Student: What is the starting design, and how does it sit on its target?

The target is a CobE/GbiG C-terminal domain-containing protein from Bacillota, possibly a single domain of it: MGGANAIASKLAKSLDSIPVITTASDINHKFSADAWATQNGYIIADIHKAKAVSSGILEQDIPLHSDFPVLTPYPNGLVPGIAGDVGICISYRTDEPFDQTLRLIPKILHLGIGCKKGISAKAICETVDTVLKQNHIDRRSIKCVASIDLKAQESGLLAYCQENNWPVSFYSAEDLKMVKGSFTPSTFVQSVTGIDNVCERAALYGAEKLIVKKNALNGVTAAIAAEKWEVRFE

The binder is an 84-residue minibinder: MSVDDLTLRELADFFLFFNRHAPPENYADVGYDLGMTLEDTLDNDDYDSADHYREVLEYFAEIEEIIGAERMSELVEAWLRSRS

In silico complex, binder last:
């Protein structure tokens, strides 16, 4: 099954049967948070907290708090919980519910942007950073940016996305009209485009739900939507 | 009568009428930015803003270049009649 462990085990049998198992979690069949997170595409906010979890799981079960549904069964050493000395939090928010919190961040947020002609990348950055901070959202959870196709040639928006290594998509008003949901009214822009909120609809395109409604600052509008997400250990 | 004779509050109301009676695709780029300015005006109750007023007039001047002065005048007159 495991290449290095299997080879080490065979070698140990040749050398007086002392198996070489590299971690205490492996020996006890306890959940390895950092290995699992990496395998499943989560970003580990602070790797030092993974050490706290690895140590704590040898002593007692570790609480897991998730903003998303967690499919059963839980792996050995994890239990659902909302408080404790050491725990794991799966969320796109920056909250730390445990005294030592290992935050695992799924990359599932869509950032919807509307902007005036000639907007600078700096102005977009300032508005988005404000929105993220006010909503306690970790920017590492942003997967992509979206806007209306009228803005496809806006160099400031393109530069902003490129500087952040975020792919960007531009949708027609017709595409955005098909997005279902409850949107903040935007009567004046709607009278031009036929749709009632470019940034909210753009964020929600291909996502499940709006988590941050339109915020406007200095010629930039921003909204954030989240993809459907489930936590699965198997 | 011209758009220069209207207050910012009147321009906001006129813009809604205007877009129902002129094809927005012809001025969509300018119209989008004008709409954003008017939404900011509404959201912050900034109808006394000299900066917003100037911006809105500049956007309408750009739209007028696209649709023509005669058409803009017709729409202003039609809007004024509809207010009675």
């Amino acid at each position: 099954m495991g290449g290095a462990n299997a080879i080490a085990s065979k070698l140990a049998k040749s050398l007086d049967s002392i198996p070489v198992i590299t971690t205490a979690s492996d020996i006890n069949h306890k959940f390895s948070a950092d290995a699992w997170a990496t395998q499943n595409g989560y970003i580990i906010a602070d790797i030092h907290k993974a050490k706290a979890v690895s140590s704590g799981i040898l002593e007692q079960d570790i609480p897991l708090h998730s903003d998303f549904p967690v499919l059963t069964p839980y792996p050995n050493g994890l239990v659902p919980g909302i408080a404790g000395d050491v725990g794991i939090c799966i969320s796109y928010r920056t909250d730390e519910p445990f005294d030592q919190t290992l935050r695992l961040i799924p990359k599932i947020l869509h950032l919807g942007i509307g902007c005036k002609k000639g907007i600078s990348a700096k102005a977009i950055c300032e508005t988005v950073d404000t929105v993220l901070k006010q909503n306690h959202i970790d920017r590492r959870s942003i997967k992509c940016v979206a806007s209306i196709d009228l803005k496809a040639q806006e160099s400031g928006l393109l530069a902003y996305c490129q500087e952040n290594n975020w792919p960007v998509s531009f949708y027609s008003a017709e595409d955005l009209k098909m997005v279902k949901g409850s949107f903040t009214p935007s009567t004046f822009v709607q009278s031009v485009t036929g749709i009632d909120n470019v940034c909210e609809r753009a964020a929600l395109y291909g996502a499940e739900k709006l988590i941050v409604k339109k915020n406007a600052l200095n010629g930039v509008t921003a909204a954030i939507a989240a993809e459907k997400w489930e936590v699965r250990f198997e | 009568m011209s758009v220069d004779d209207l207050t910012l509050r009147e321009l906001a109301d006129f813009f809604l009428f205007f877009n129902r009676h002129a094809p927005p695709e012809n001025y969509a780029d300018v119209g989008y930015d004008l709409g954003m300015t008017l939404e900011d005006t509404l959201d912050n109750d900034d109808y006394d803003s000299a900066d917003h007023y100037r911006e809105v007039l500049e956007y309408f001047a750009e739209i007028e270049e696209i649709i023509g002065a005669e058409r803009m005048s017709e729409l202003v007159e039609a809007w004024l009649r509809s207010r009675s």

Tutor: Its first two helices surround a helical target patch containing Phe188, Val189 and Val192. Acidic residues on helices 2 and 3 meet the target's loop residues Lys116, Lys117 and Lys151. All structures and binding outcomes here are computed, not measured. We compare each variant with the reference, the best design so far.

Student: The binder's Asp33 lies against target Lys116 and Lys117, hydrogen-bonds to the Lys117 backbone and forms a salt bridge with Lys151. How does Asp33Ala look for binding?

Tutor: Poor; predicted binding deteriorates sharply, and no reliable pose emerges. Alanine can make neither polar interaction, so the carboxylate probably anchors the binder among these lysines.

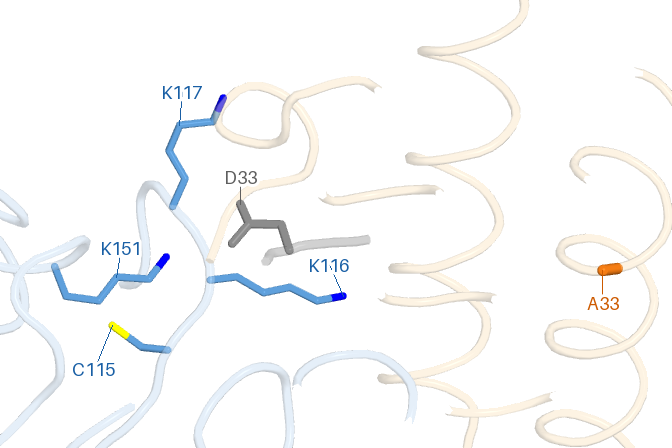
Asp33Ala laid onto the earlier pose near Lys116, Lys117 and Lys151, with the old side chain gray, the new one orange and target residues blue. The close-ups each come from a single predicted structure, whose polar contacts are dashed; a bond that most other predictions lack is treated as absent in the text.

Student: Gly35, in binder helix 2, only grazes target Phe188 and Val189. Evaluate the effect of Gly35Ala on affinity.

Tutor: Predicted affinity increases. Alanine rests against both, although binder Glu39 loses its hold on Phe188 and Tyr32 leaves target Thr193. The methyl likely fills a hydrophobic gap and steadies the helix. This becomes the reference.

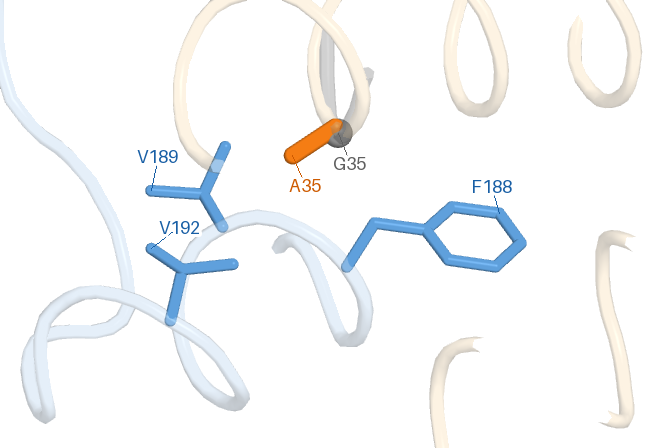
Gly35Ala beside target Phe188, Val189 and Val192.

Student: The binder's Tyr32 touches target Leu150, Lys151, Val189 and Val198. Tighter or looser after Tyr32Phe?

Tutor: Neither, really, in the prediction. Phenylalanine keeps those neighbors and adds Thr193, suggesting that the hydroxyl contributes little. Tyrosine stays.

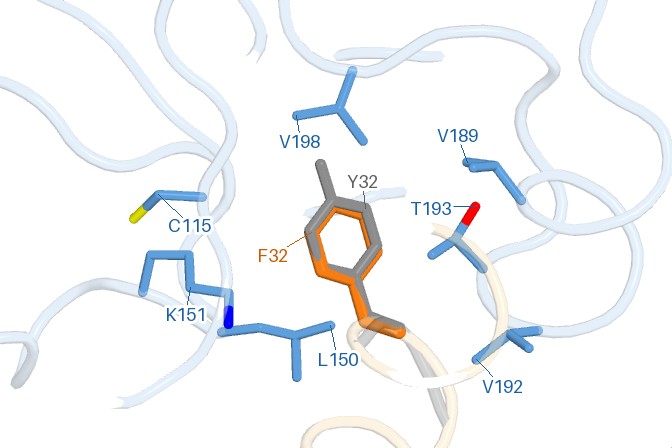
Tyr32Phe among target Leu150, Lys151, Val189, Thr193 and Val198.

Student: Our Ala35 rests on target Phe188 and Val189. Does Ala35Asp bind less or more avidly than the reference?

Tutor: Far less avidly, by prediction. Aspartate keeps Val189 but loses Phe188, and binder Tyr32 slips off Val189. Burying a charge against this greasy surface is probably costly.

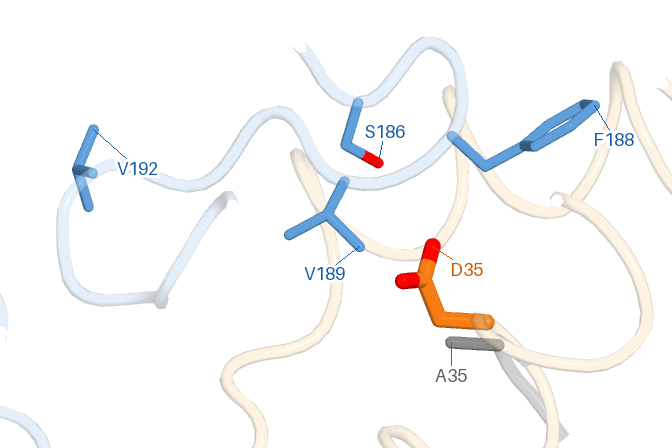
Ala35Asp near target Ser186, Phe188 and Val189.

Student: On the binder, Asn19 hydrogen-bonds to target Ser191, Tyr32 sits between Leu150 and Val189, and Tyr59 brushes Lys116. How would Asn19Asp, Tyr32Phe and Tyr59Phe together change the interaction?

Tutor: They are predicted to weaken it greatly, leaving no trustworthy pose. Tyr32Phe was harmless alone, so suspicion falls on the other swaps or the combination.

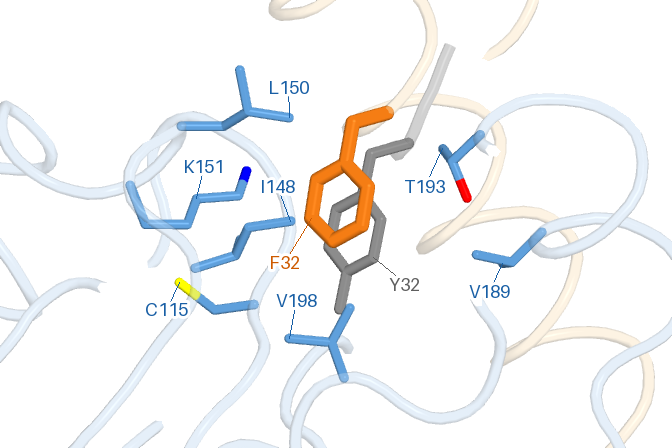
Tyr32Phe, from the combined variant, near target Leu150, Lys151 and Val189.

Student: Arg20, in binder helix 1, has no lasting contact with the target. How does Arg20Ala look?

Tutor: Unremarkable, with predicted binding about unchanged. Alanine makes no steady contact either, so this position seems to lie outside the interface.

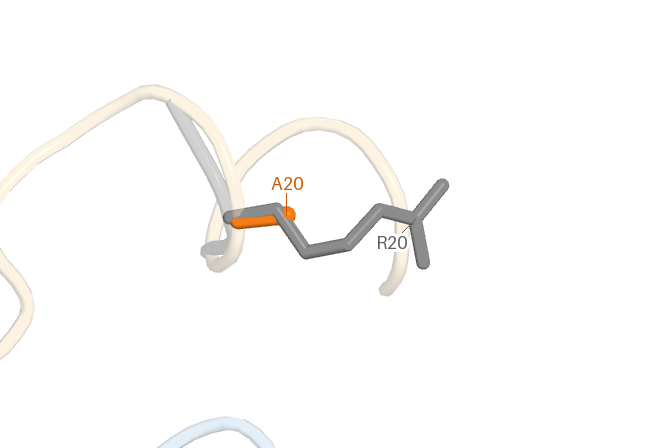
Arg20Ala, with no target residue close enough to draw.

Student: Asp40, in binder helix 2, also lacks a steady partner. What does Asp40Glu do to affinity?

Tutor: It has no discernible predicted effect. The longer side chain forms a salt bridge with target Lys116 and a hydrogen bond to the Gly219 backbone. Perhaps these merely offset the cost of shedding water and fixing a flexible chain. Asp40 stays.

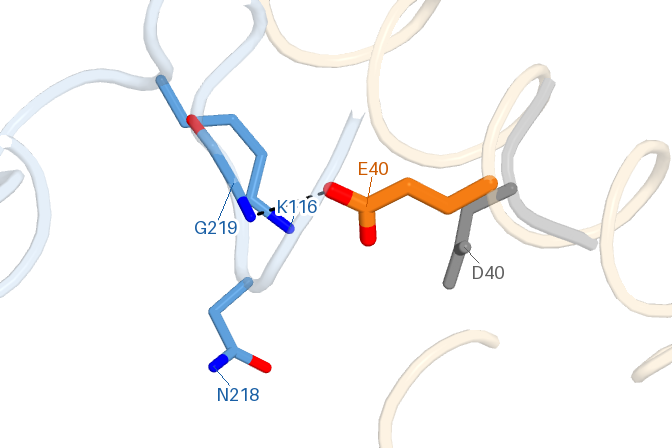
Asp40Glu near target Lys116, Asn218 and Gly219.

Student: Leu16, in binder helix 1, leans on target Thr187 and Phe188. Tighter or looser after Leu16Phe?

Tutor: Looser, the prediction says. The ring keeps both and reaches Ser191, but binder Pro24 loses target Val192 as other contacts shift. The extra bulk may disturb how the binder sits.

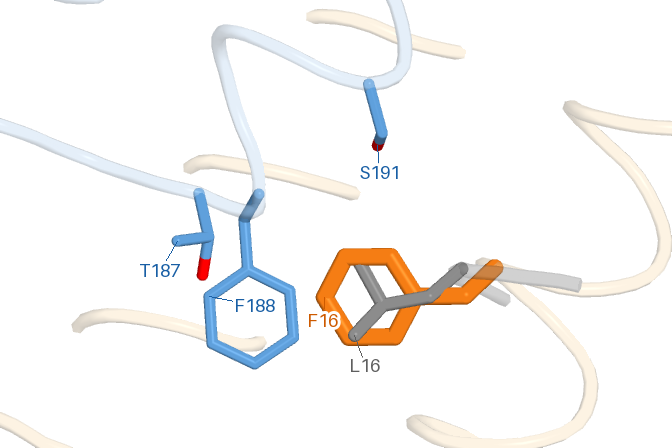
Leu16Phe against target Thr187, Phe188 and Ser191.

Student: Binder Leu16 meets Thr187 and Phe188, Asn19 bonds to Ser191, and Met36 lies along target Gly114, Cys115, Lys116 and Gly219. Is a variant with Leu16Thr, Asn19Arg and Met36Trp less or more avid?

Tutor: Much less avid, as modelled. Threonine hardly reaches Phe188, arginine touches Ser191 without the hydrogen bond, and tryptophan leaves Gly114 while extending to Val220 and Thr221. Lost packing, the lost bond or crowding could each contribute.

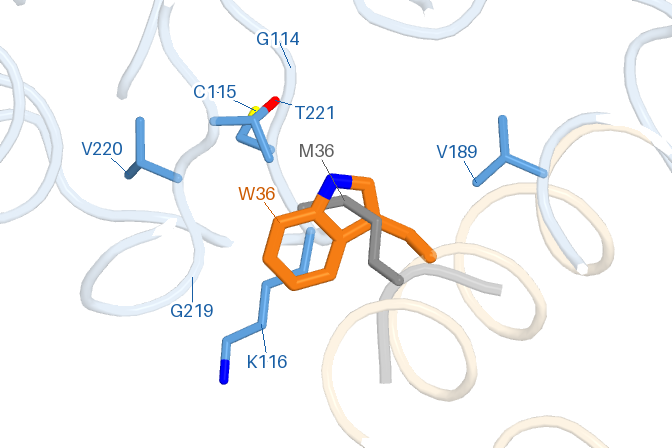
Met36Trp, from the combined variant, near target Cys115, Lys116, Gly219, Val220 and Thr221.

Student: Ala28, in binder helix 2, touches target Leu150. How would Ala28Val change the interaction?

Tutor: It likely wouldn't, according to the prediction. Valine keeps Leu150 and adds Val192, which binder Asn19 now touches too. There seems to be room here, but little reward for filling it. The reference stands.

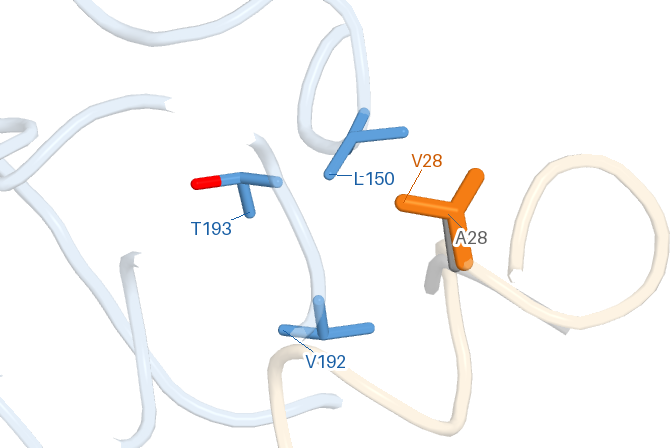
Ala28Val near target Leu150, Val192 and Thr193.

Student: In the reference, binder Glu39 lies against and hydrogen-bonds to target Ser186, and pairs with Lys214. Leu16 still meets Thr187 and Phe188, and Ala28 meets Leu150. How do Leu16Ile, Ala28Val and Glu39Asp look together?

Tutor: Promising: predicted binding improves. Isoleucine keeps leucine's partners, valine adds Val192, and aspartate retains the hydrogen bond and salt bridge with a shorter, less flexible chain. The fit may be snugger, but no single swap can take the credit, and Ala28Val alone was neutral. All three enter the new reference.

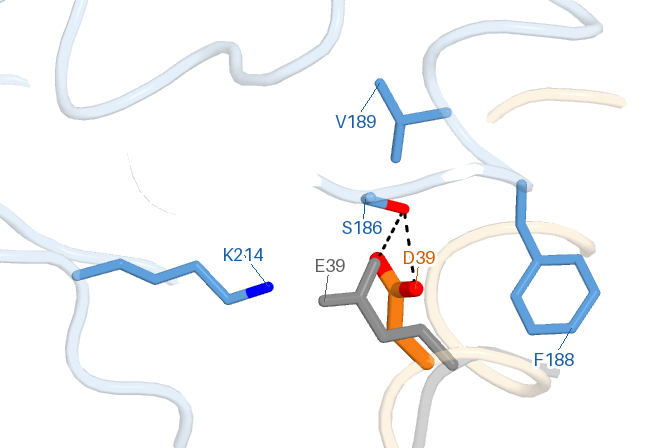
Glu39Asp, from the combined variant, near target Ser186 and Lys214.

Student: Binder Val28 now touches Leu150 and Val192, Tyr32 touches Leu150, Lys151, Val189 and Val198, and Ala35 touches Phe188 and Val189. Evaluate Val28Glu with Tyr32Arg and Ala35Ile.

Tutor: Predicted affinity decreases steeply, and no dependable pose is found. Charges arrive on a largely hydrophobic surface, and isoleucine may overfill alanine's space. Their effects can't be separated.

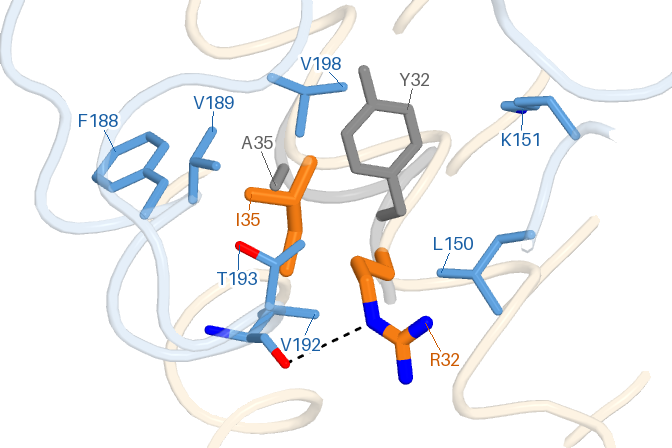
Tyr32Arg and Ala35Ile near target Leu150, Lys151, Phe188 and Val189.

Student: With binder Tyr32 still among those same neighbors, is binding tighter or looser after Tyr32Leu alone?

Tutor: It is predicted to be much the same. Leucine gives up target Leu150 and Lys151, keeps Val189 and Val198, and gains Thr193. Together with the phenylalanine result, this suggests that hydrophobic bulk suffices without a ring. We keep tyrosine.

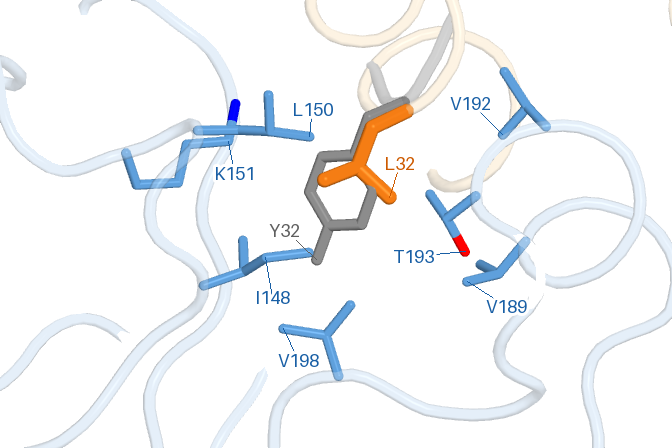
Tyr32Leu near target Leu150, Val189, Thr193 and Val198.

Student: In binder helix 2, Asp29 skims target Leu150, Leu38 presses on Phe188, and Asp43 just reaches Lys214. Would Asp29Tyr, Leu38Trp and Asp43Gln together bind less or more avidly?

Tutor: Far less avidly, by prediction. Tyrosine settles on Leu150, tryptophan stays on Phe188, and glutamine brushes Lys214 and Ala216, while binder Pro24 loses Val192. The contacts don't explain so large a drop, though crowding or the loss of negative charge near lysines might.

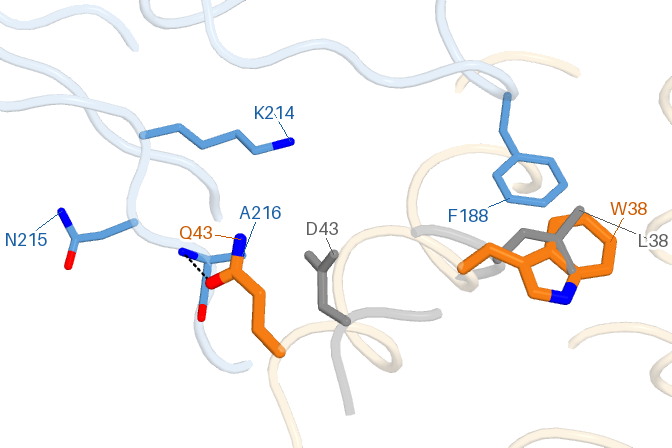
Leu38Trp and Asp43Gln near target Phe188, Lys214 and Ala216.

Student: The binder's loop residue Tyr27 grazes target Val192, Leu38 sits on Phe188, and Tyr59 brushes Lys116. How would Tyr27Gln, Leu38Ile and Tyr59Thr change the interaction?

Tutor: They are expected to weaken it severely. Isoleucine keeps Phe188, but glutamine and threonine make no steady contact, and binder Pro24 and Val28 both lose Val192. The tyrosines may support the binder's own shape, though none of these swaps appears alone.

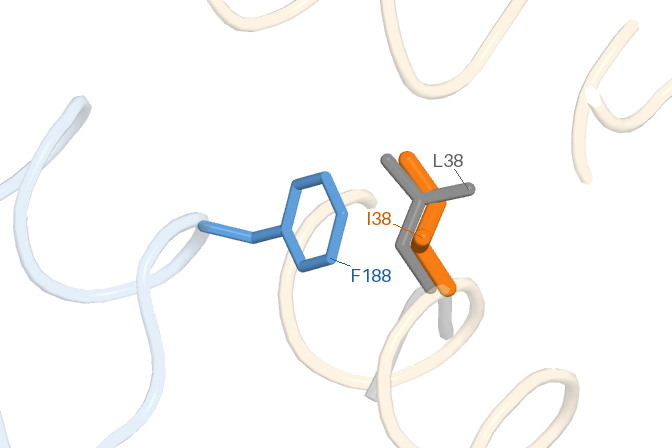
Leu38Ile, from the combined variant, beside target Phe188.

Student: Leu42, in binder helix 2, also touches target Phe188. How does Leu42Ile look?

Tutor: Predicted binding holds about level. Isoleucine keeps Phe188, while binder Tyr32 loses Leu150. Either side chain seems to cover the ring adequately, and leucine stays.

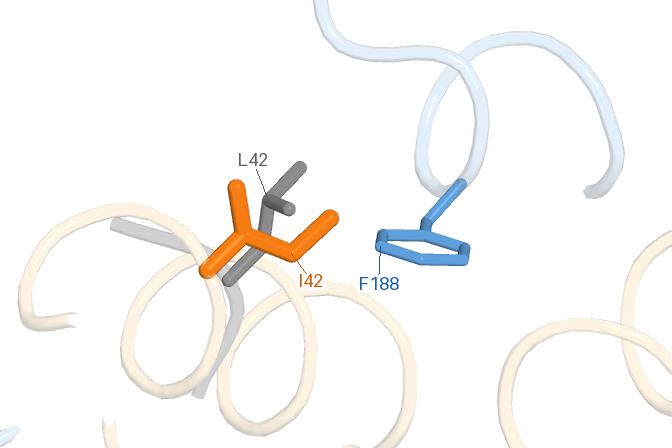
Leu42Ile beside target Phe188.

Student: Which design comes out best overall?

Tutor: The one carrying Leu16Ile, Ala28Val, Gly35Ala and Glu39Asp. It has a confidently modelled interface and is predicted to bind better than the start.

Its sequence is: MSVDDLTLRELADFFIFFNRHAPPENYVDVGYDLAMTLDDTLDNDDYDSADHYREVLEYFAEIEEIIGAERMSELVEAWLRSRS

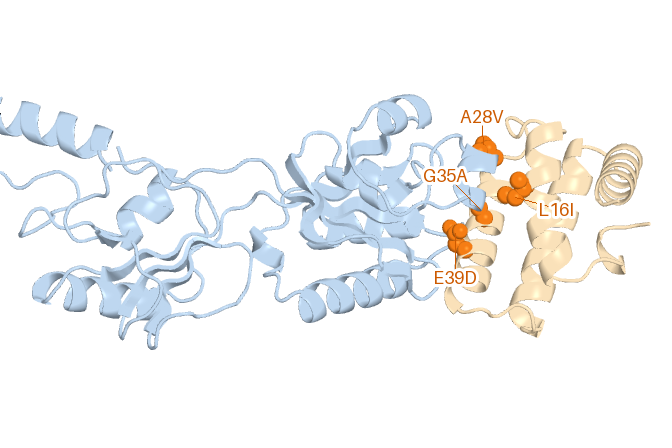
The final complex, with the target pale blue, the binder pale orange and side chains that differ from the start as orange spheres.

Student: So what does this target want from a binder?

Tutor: The predictions favor a close hydrophobic fit around target Phe188, supplied by binder Ala12, Phe15, Ile16, Ala35, Leu38 and Leu42. Position 35 does best with alanine among the residues tried, and position 16 prefers a medium aliphatic chain to phenylalanine. Position 32 accepts tyrosine, phenylalanine or leucine against target Val189 and Val198, while binder Pro24 and Val28 cover Val192.

Around that core, they favor acids facing the target's lysines: above all Asp33 by Lys117 and Lys151, with Asp39 at Ser186 and Lys214, and Glu55 at Lys116. Binder Asn19 and Tyr59 seem worth keeping, though each changed only alongside other swaps.

They argue against removing the carboxylate at 33, burying charge in the hydrophobic patch, or adding bulk simply to gain contacts.